Researcher: The target is L-xylulose reductase: MELGLAGRRALVTGAGKGIGRSTVQALHAAGARVVAVSRTQADLDSLVRETQCPGIEPVCVDLGNWEATEKVLSSVGPVDFLVNNAGMALLQPFLEVTKEAFDTSFDVNLRAVMQVSQIIARGLIARGAAGAIVNVSSQASQRAVTNHSVYCSTKGALDMLTKVMALELGPHKIRVNAVNPTVVMTPMGQANWSDPHKAKAMLDRIPLGRFAEVENVVDTILFLLSDRSNMTTGATVPVDGGFLAT

The starting binder is a nanobody, numbered sequentially rather than by an antibody scheme: QVQLQESGGGLVQAGGSLRLSCAASGRTVDDLNMGWFRQAPGKEREFVATIIAKARVTYYTDSVKGRFTISRDNAKNTVYLQMNSLKPDDTAVYYCAADDEYSLAFLSEDDFSYWGQGTQVTVSS

The two are predicted to dock like this:
Amino acid sequence: MELGLAGRRALVTGAGKGIGRSTVQALHAAGARVVAVSRTQADLDSLVRETQCPGIEPVCVDLGNWEATEKVLSSVGPVDFLVNNAGMALLQPFLEVTKEAFDTSFDVNLRAVMQVSQIIARGLIARGAAGAIVNVSSQASQRAVTNHSVYCSTKGALDMLTKVMALELGPHKIRVNAVNPTVVMTPMGQANWSDPHKAKAMLDRIPLGRFAEVENVVDTILFLLSDRSNMTTGATVPVDGGFLAT
Amino acid sequence: QVQLQESGGGLVQAGGSLRLSCAASGRTVDDLNMGWFRQAPGKEREFVATIIAKARVTYYTDSVKGRFTISRDNAKNTVYLQMNSLKPDDTAVYYCAADDEYSLAFLSEDDFSYWGQGTQVTVSS
Repeated sequence: MELGLAGRRALVTGAGKGIGRSTVQALHAAGARVVAVSRTQADLDSLVRETQCPGIEPVCVDLGNWEATEKVLSSVGPVDFLVNNAGMALLQPFLEVTKEAFDTSFDVNLRAVMQVSQIIARGLIARGAAGAIVNVSSQASQRAVTNHSVYCSTKGALDMLTKVMALELGPHKIRVNAVNPTVVMTPMGQANWSDPHKAKAMLDRIPLGRFAEVENVVDTILFLLSDRSNMTTGATVPVDGGFLAT
Repeated sequence: QVQLQESGGGLVQAGGSLRLSCAASGRTVDDLNMGWFRQAPGKEREFVATIIAKARVTYYTDSVKGRFTISRDNAKNTVYLQMNSLKPDDTAVYYCAADDEYSLAFLSEDDFSYWGQGTQVTVSS
């Protein structure tokens, strides 16, 4: 199936591991050029080596740093598609949440999304070009999870930011959507959910009876970037096996 | 690049204390997620403790919680693991690890890109 991504240029944050890394690889396989943004140089080096390709442009920057982000990303040139995937989860019981964990989580999970999206959207508008943005949110934006008060808050805010961006950027032909995955079987997800009792408790609440694979999320991301979804904007799209429907 | 060198391992009696050090070069430890892992003979490498860059949040595996403390000294560019009330089950090679990506929880060896060579800790009964 052709998604019309070939010859276009995408920027992906959190590109070093997991969903972000697989999204870079899938976009490249679809013929797009990709700016892969990560804080970890070793992950970017391995990504470039594994794809053996000139179409992936690694950019190493700490998105929690406003000034560094502005400096580096203002100079990356024209970008048609943005995937905001960088994120973190600092787990603390609600009564033990620290100021530093709160601030760091919001800097990365929300403020960086706003800032990177401003940079890319301004570039699109200046060129008179249509574009698309996908924000990687979570089922936790809509379902409370123990010890995740900060994470849930950042993702809830991200869902609302997605809607406001869609409202304001729609007149400029820029679509903005979120994907809201459940537990995803990255190597990290496999390690965190290897306990059969913990896994069963979660799986019993998922109508399709299994955790998402990375490819499930990536496929939805690519669809939402493509013209095949050209009337879809402001949506928060679960990739959760039906978890949030129940 | 980040290079990590562990020290401070040795033989100690049960109930005793030991302090492991991990000296970093190439990057400031305050900018890195730093962790300790251990591998007992015949077992998989397991998570022990992590301290998160800038956020100062720490995580511990259940079996060491309350007995071990991870900390860092930015002036010496070093991370410490203070190990108190040691048990024979704590016998292992202890590895220092580092990463600078924003990710979930930092509890798996796959979360860390940089590793030290390890230091042996042996706890006698």

Where does it sit?

Modeller: Its CDR3 spans a polar patch of the target, around Lys17, Arg39, Thr40 and Asp43, and a more hydrophobic stretch beginning at Met88. CDR2 meets target Leu90 and Leu91. All structures and outcomes here are computed, with no experiment behind them.

Researcher: The first candidate is E101D. Binder Glu101 hydrogen-bonds to target Ser38, Thr40 and the Arg39 backbone.

Modeller: Predicted binding is about the same, so the start remains the incumbent. Aspartate loses the side-chain bonds to target Arg39 and Thr40 but still reaches Ser38, while binder Tyr102 gains a bond to the target's Gly64 backbone. These changes may offset each other.

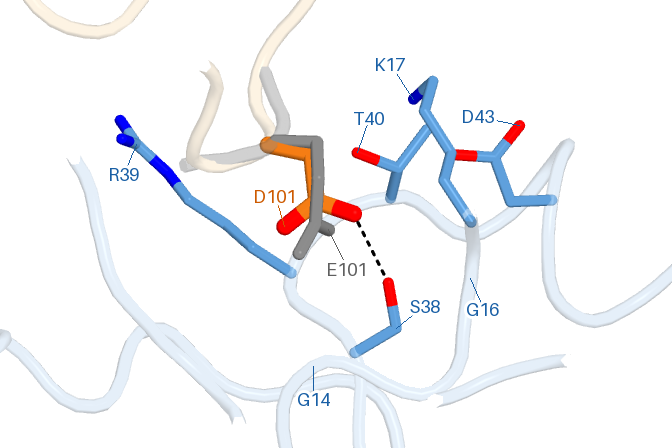
E101D near target Ser38, Arg39 and Thr40, with the old side chain gray, the new one orange and target residues blue. Each close-up shows one of several predicted models, with close polar atoms joined by dashes; the text goes by what most predictions agree on, which may be fewer bonds.

Researcher: What about A55H with S113Y? Binder Ala55 only grazes the target around Leu90 and Glu100, while Ser113 hydrogen-bonds to target Asp43.

Modeller: The candidate is level by the score and is not kept. Histidine rests against target Leu90, Glu100 and Thr104, and tyrosine trades the Asp43 bond for contact with target Ala42, which binder Tyr114 loses. Gains and losses plausibly cancel.

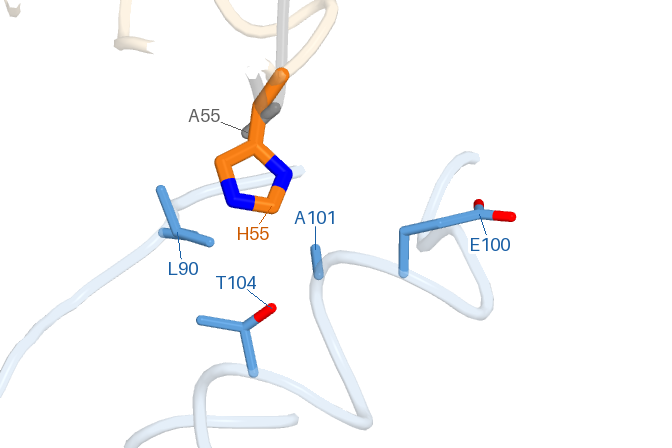
A55H beside target Leu90, Glu100 and Thr104, with the old binder laid onto the new pose.

Researcher: And A55G with V57G? Both CDR2 residues lightly brush target Leu90 and Ala101.

Modeller: It underperforms badly in silico and is dropped. No reliable pose emerges, so contacts cannot explain the result. Two glycines may make CDR2 too flexible.

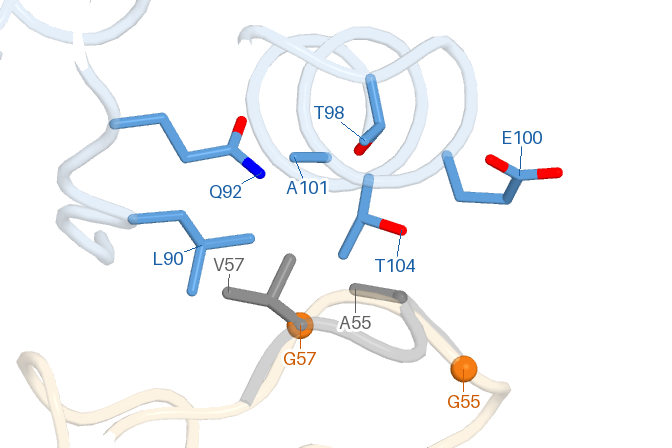
A55G and V57G near target Leu90, Gln92 and Ala101, with the variant laid onto the earlier design's pose.

Researcher: Suppose A55G comes with I52E and D110R. Binder Ile52 lies against target Leu90, and Asp110 skims target Lys17 and Pro187.

Modeller: Predicted affinity is lower, and the incumbent stays. The binder's placement is uncertain. A carboxylate beside leucine or an arginine near lysine could be unfavorable, but the three mutations cannot be separated.

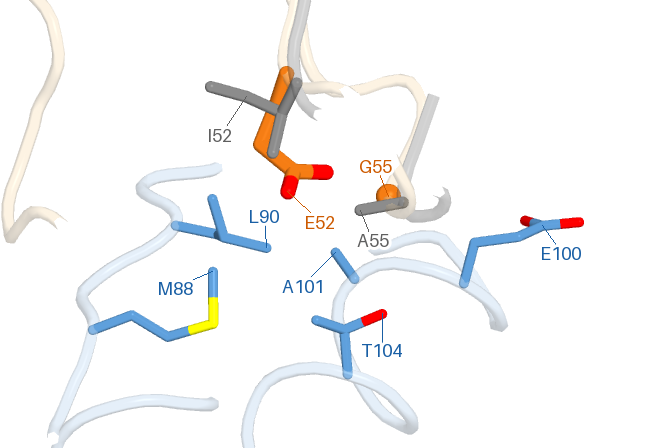
A55G and I52E near target Met88, Leu90 and Glu100.

Researcher: How about I52T, Y59L and Y102S? Besides the Ile52 contact, binder Tyr59 bonds to the target's Leu91 backbone. Binder Tyr102 nestles among target Arg39, Met88, Val108 and Asp62, hydrogen-bonding to the last.

Modeller: This is far inferior by the score and is discarded, with no dependable pose. Shrinking three contacting side chains probably removes too much of the interface, though none can be blamed alone.

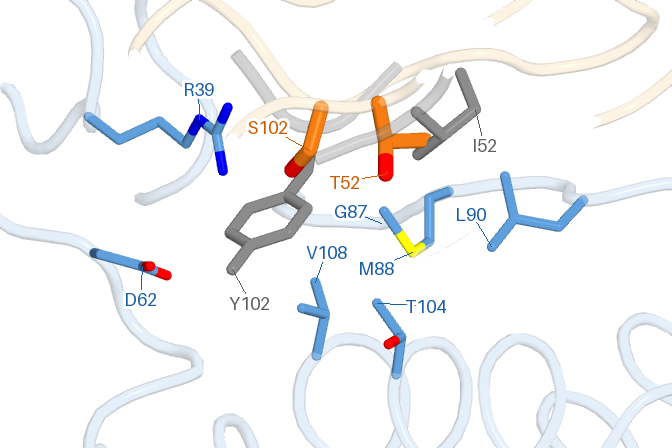
Y102S and I52T with target Arg39, Asp62, Met88, Leu90 and Val108.

Researcher: E101D returns with L104V and S108G. Binder Leu104 touches target Ala89, and Ser108 just reaches target Ala191.

Modeller: Predicted affinity is essentially unchanged, so none is adopted. Aspartate forms a salt bridge with target Lys17, and valine contacts target Ala89 and Met188. Losing the glutamate's side-chain hydrogen bonds may cancel those gains.

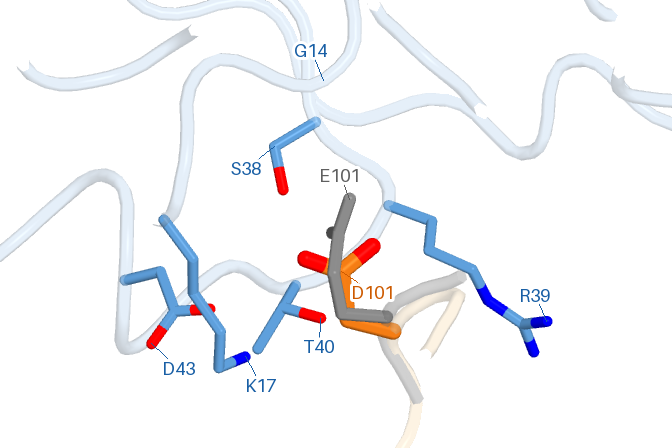
E101D among target Lys17, Ser38, Thr40 and Asp43.

Researcher: Next come D100S, L107F and D111Y. Binder Asp100 contacts and hydrogen-bonds to target Arg39 and Thr40. Binder Leu107 has no lasting contact, and Asp111 hardly meets target Lys17 and Met188.

Modeller: The candidate outperforms the start in silico and becomes the incumbent. Serine keeps the hydrogen bonds and adds one to the target's Arg39 backbone. Phenylalanine reaches target Asn192, while tyrosine lies against target Lys17 and Met188, bonding to the lysine through its own backbone. The rings probably cover unused surface, but the credit belongs to the set.

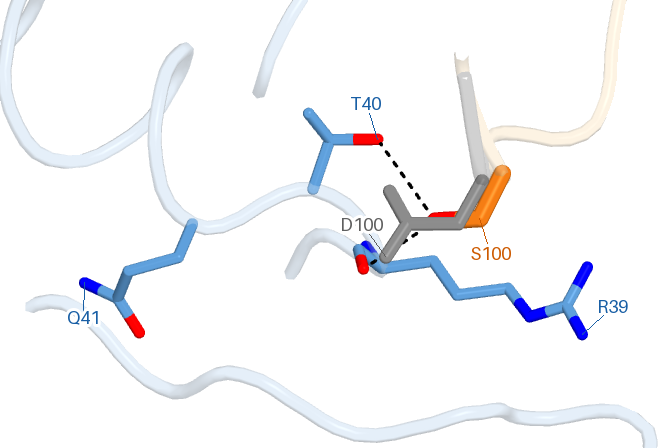
D100S beside target Arg39, Thr40 and Gln41.

Researcher: What of A55I with F106Y? In this incumbent, binder Ala55 touches target Ala101, and Phe106 rests on target Leu90.

Modeller: Predicted binding is stronger, and both are carried forward. Isoleucine leans on target Glu100, and tyrosine retains the Leu90 contact. A larger aliphatic side chain may fit this edge more closely, although the contacts explain little, since a salt bridge from binder Asp31 to target Arg39 also disappears.

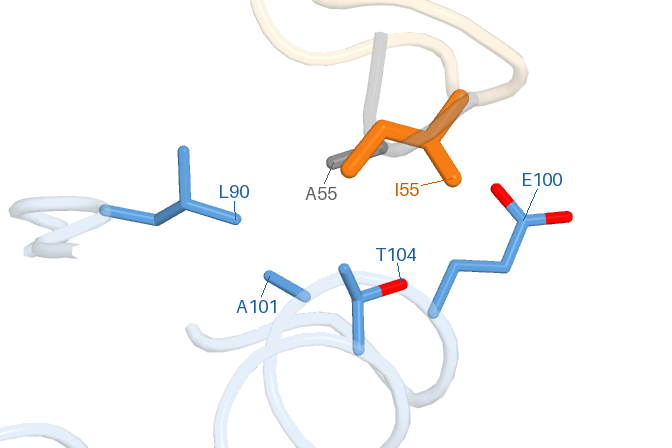
A55I near target Leu90, Glu100 and Ala101.

Researcher: And L104E alone? Binder Leu104 now sits against target Met88 and Tyr151.

Modeller: It is superior by the score and joins the incumbent. Glutamate keeps both contacts, adds target Ala89 and hydrogen-bonds to Tyr151. Its methylenes apparently preserve the packing while its carboxylate finds a polar partner that leucine cannot use.

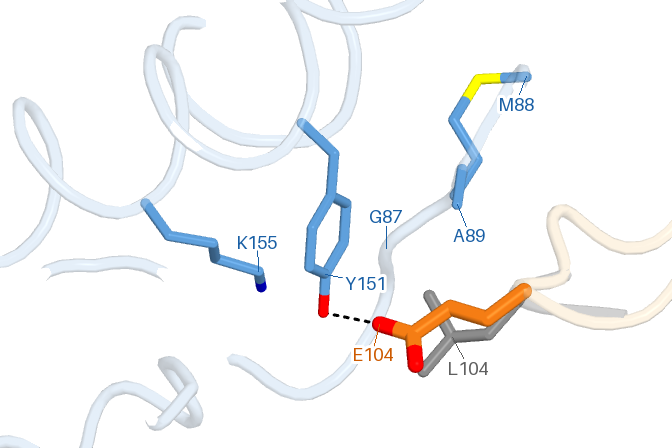
L104E with target Met88, Ala89, Tyr151 and Lys155.

Researcher: Consider I55V with S103Q. Binder Ile55 contacts target Glu100, and Ser103 makes backbone-to-backbone hydrogen bonds with target Gly87 and Ala89.

Modeller: Predicted binding is weaker, so neither is kept. Valine still touches target Glu100, but glutamine loses the Gly87 bond, and binder Asp99 lets go of target Thr40. The bulkier residue at 103 may shift the CDR3 backbone.

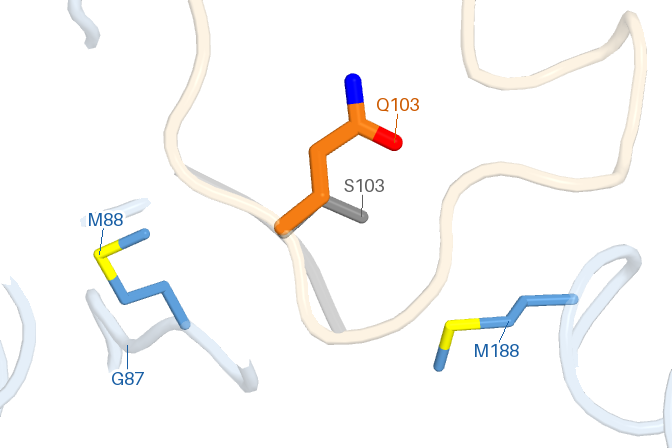
S103Q near target Gly87, Met88 and Met188.

Researcher: What happens with D99R, E104D and S108K? Binder Asp99 forms a salt bridge with target Lys17 and bonds to Thr40. Binder Glu104 bonds to target Tyr151, and Ser108 touches target Met188.

Modeller: Predicted affinity is much lower, and the incumbent stands. Arginine makes no stable contact, aspartate bonds to target Asn192 instead of Tyr151, and lysine meets target Ala191. Binder Ser103 also loses both backbone bonds. Charge reversal near target Lys17 and a shorter acid at binder position 104 could both contribute.

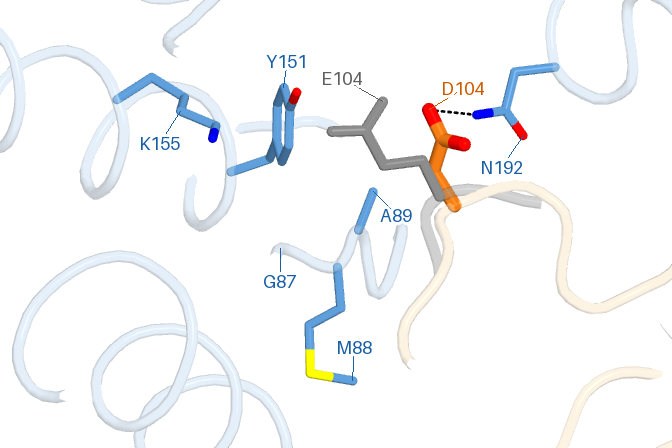
E104D with target Ala89, Tyr151 and Asn192.

Researcher: Then Y102F, S103T and A105N? Binder Tyr102 bonds to target Asp62, Ser103 pairs with target Gly87 and Ala89, and Ala105 touches target Met188.

Modeller: The candidate underperforms in silico and is set aside. Phenylalanine keeps most of the ring contacts but loses target Asp62, threonine loses the Gly87 bond, and asparagine bonds to target Asn192. The new bond seemingly fails to repay those lost.

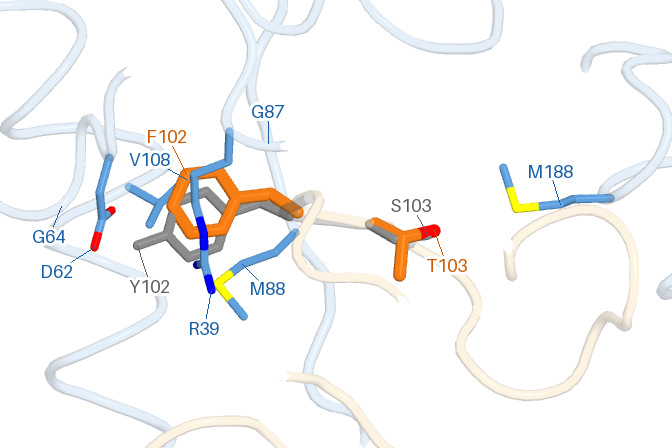
Y102F and S103T near target Arg39, Asp62, Gly87 and Met88.

Researcher: Now A53G accompanies I55V and S103Q. Binder Ala53 has no persistent contact, while the other two meet target Glu100 and the Gly87 and Ala89 backbone, respectively.

Modeller: It is inferior by the score and is not retained. Glycine stays clear of the target, valine touches target Leu90, Glu100 and Ala101, and binder Glu104 gains a salt bridge to target Lys155. Yet the Gly87 bond and binder Asp99's hold on target Thr40 vanish again, which may matter more.

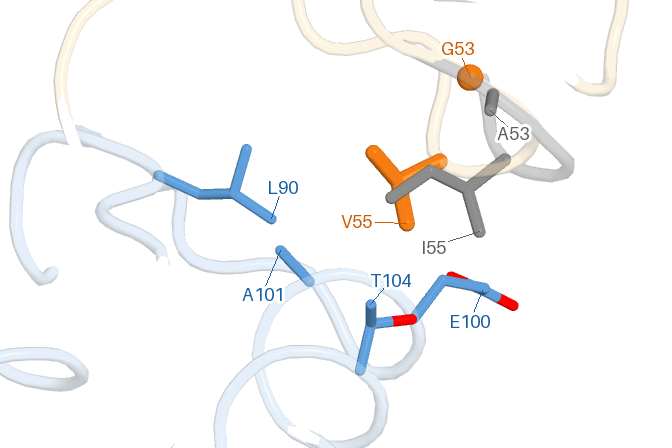
I55V and A53G near target Leu90, Glu100 and Ala101.

Researcher: And just A53G with S103Q, replacing that noncontacting alanine and backbone-paired serine while leaving binder Ile55?

Modeller: Predicted binding is far weaker, so the incumbent holds. The same bonds to target Gly87 and Thr40 are missing. Since the version with valine fares less badly, I55V is unlikely to be the main problem. Every candidate replacing binder Ser103 loses the Gly87 bond and underperforms, suggesting that a small residue suits this spot, though it is never changed alone.

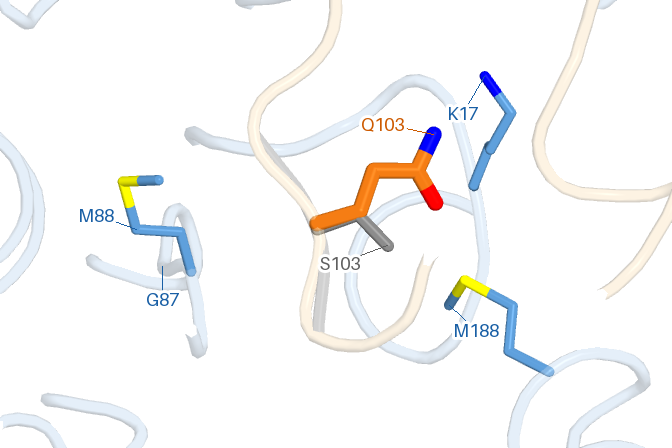
S103Q with target Lys17, Gly87, Met88 and Met188.

Researcher: Which design is best overall?

Modeller: The one carrying A55I, D100S, L104E, F106Y, L107F and D111Y. Its predicted affinity is far higher than the start's, and its interface is modelled with confidence. Its sequence is: QVQLQESGGGLVQAGGSLRLSCAASGRTVDDLNMGWFRQAPGKEREFVATIIAKIRVTYYTDSVKGRFTISRDNAKNTVYLQMNSLKPDDTAVYYCAADSEYSEAYFSEDYFSYWGQGTQVTVSS

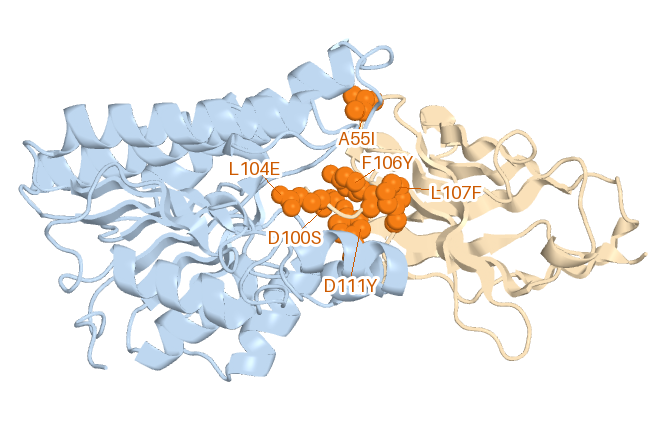
The whole final complex, target pale blue and binder pale orange, with side chains that differ from the start as orange spheres.

Researcher: So what does this target want from a binder?

Modeller: The predictions favor an interface carried by CDR3. On the polar side, binder Asp99 pairs with target Lys17, while binder Ser100 and Glu101 hydrogen-bond along target Ser38 to Thr40. Aspartate is tolerated at 101 in the starting design. Tyrosine at 102 supplies both a ring for packing and a hydroxyl for target Asp62, and serine at 103 allows backbone pairing with target Gly87 and Ala89. Glutamate at 104, long enough to reach target Tyr151, is the one adopted mutation tested alone.

Around that core, the favored design has aromatics at binder positions 106, 107 and 111, against target Leu90, Asn192 and Met188. In CDR2, it has aliphatic residues at 52 and 55, with Tyr59 bonding to the target's Leu91 backbone.

The warnings come from combined mutations, so they are less certain. The predictions disfavor paired glycines at binder positions 55 and 57, charge at 52, a positive residue at 99, losing the ring or hydroxyl at 102, extra bulk at 103 and a shortened acid at 104.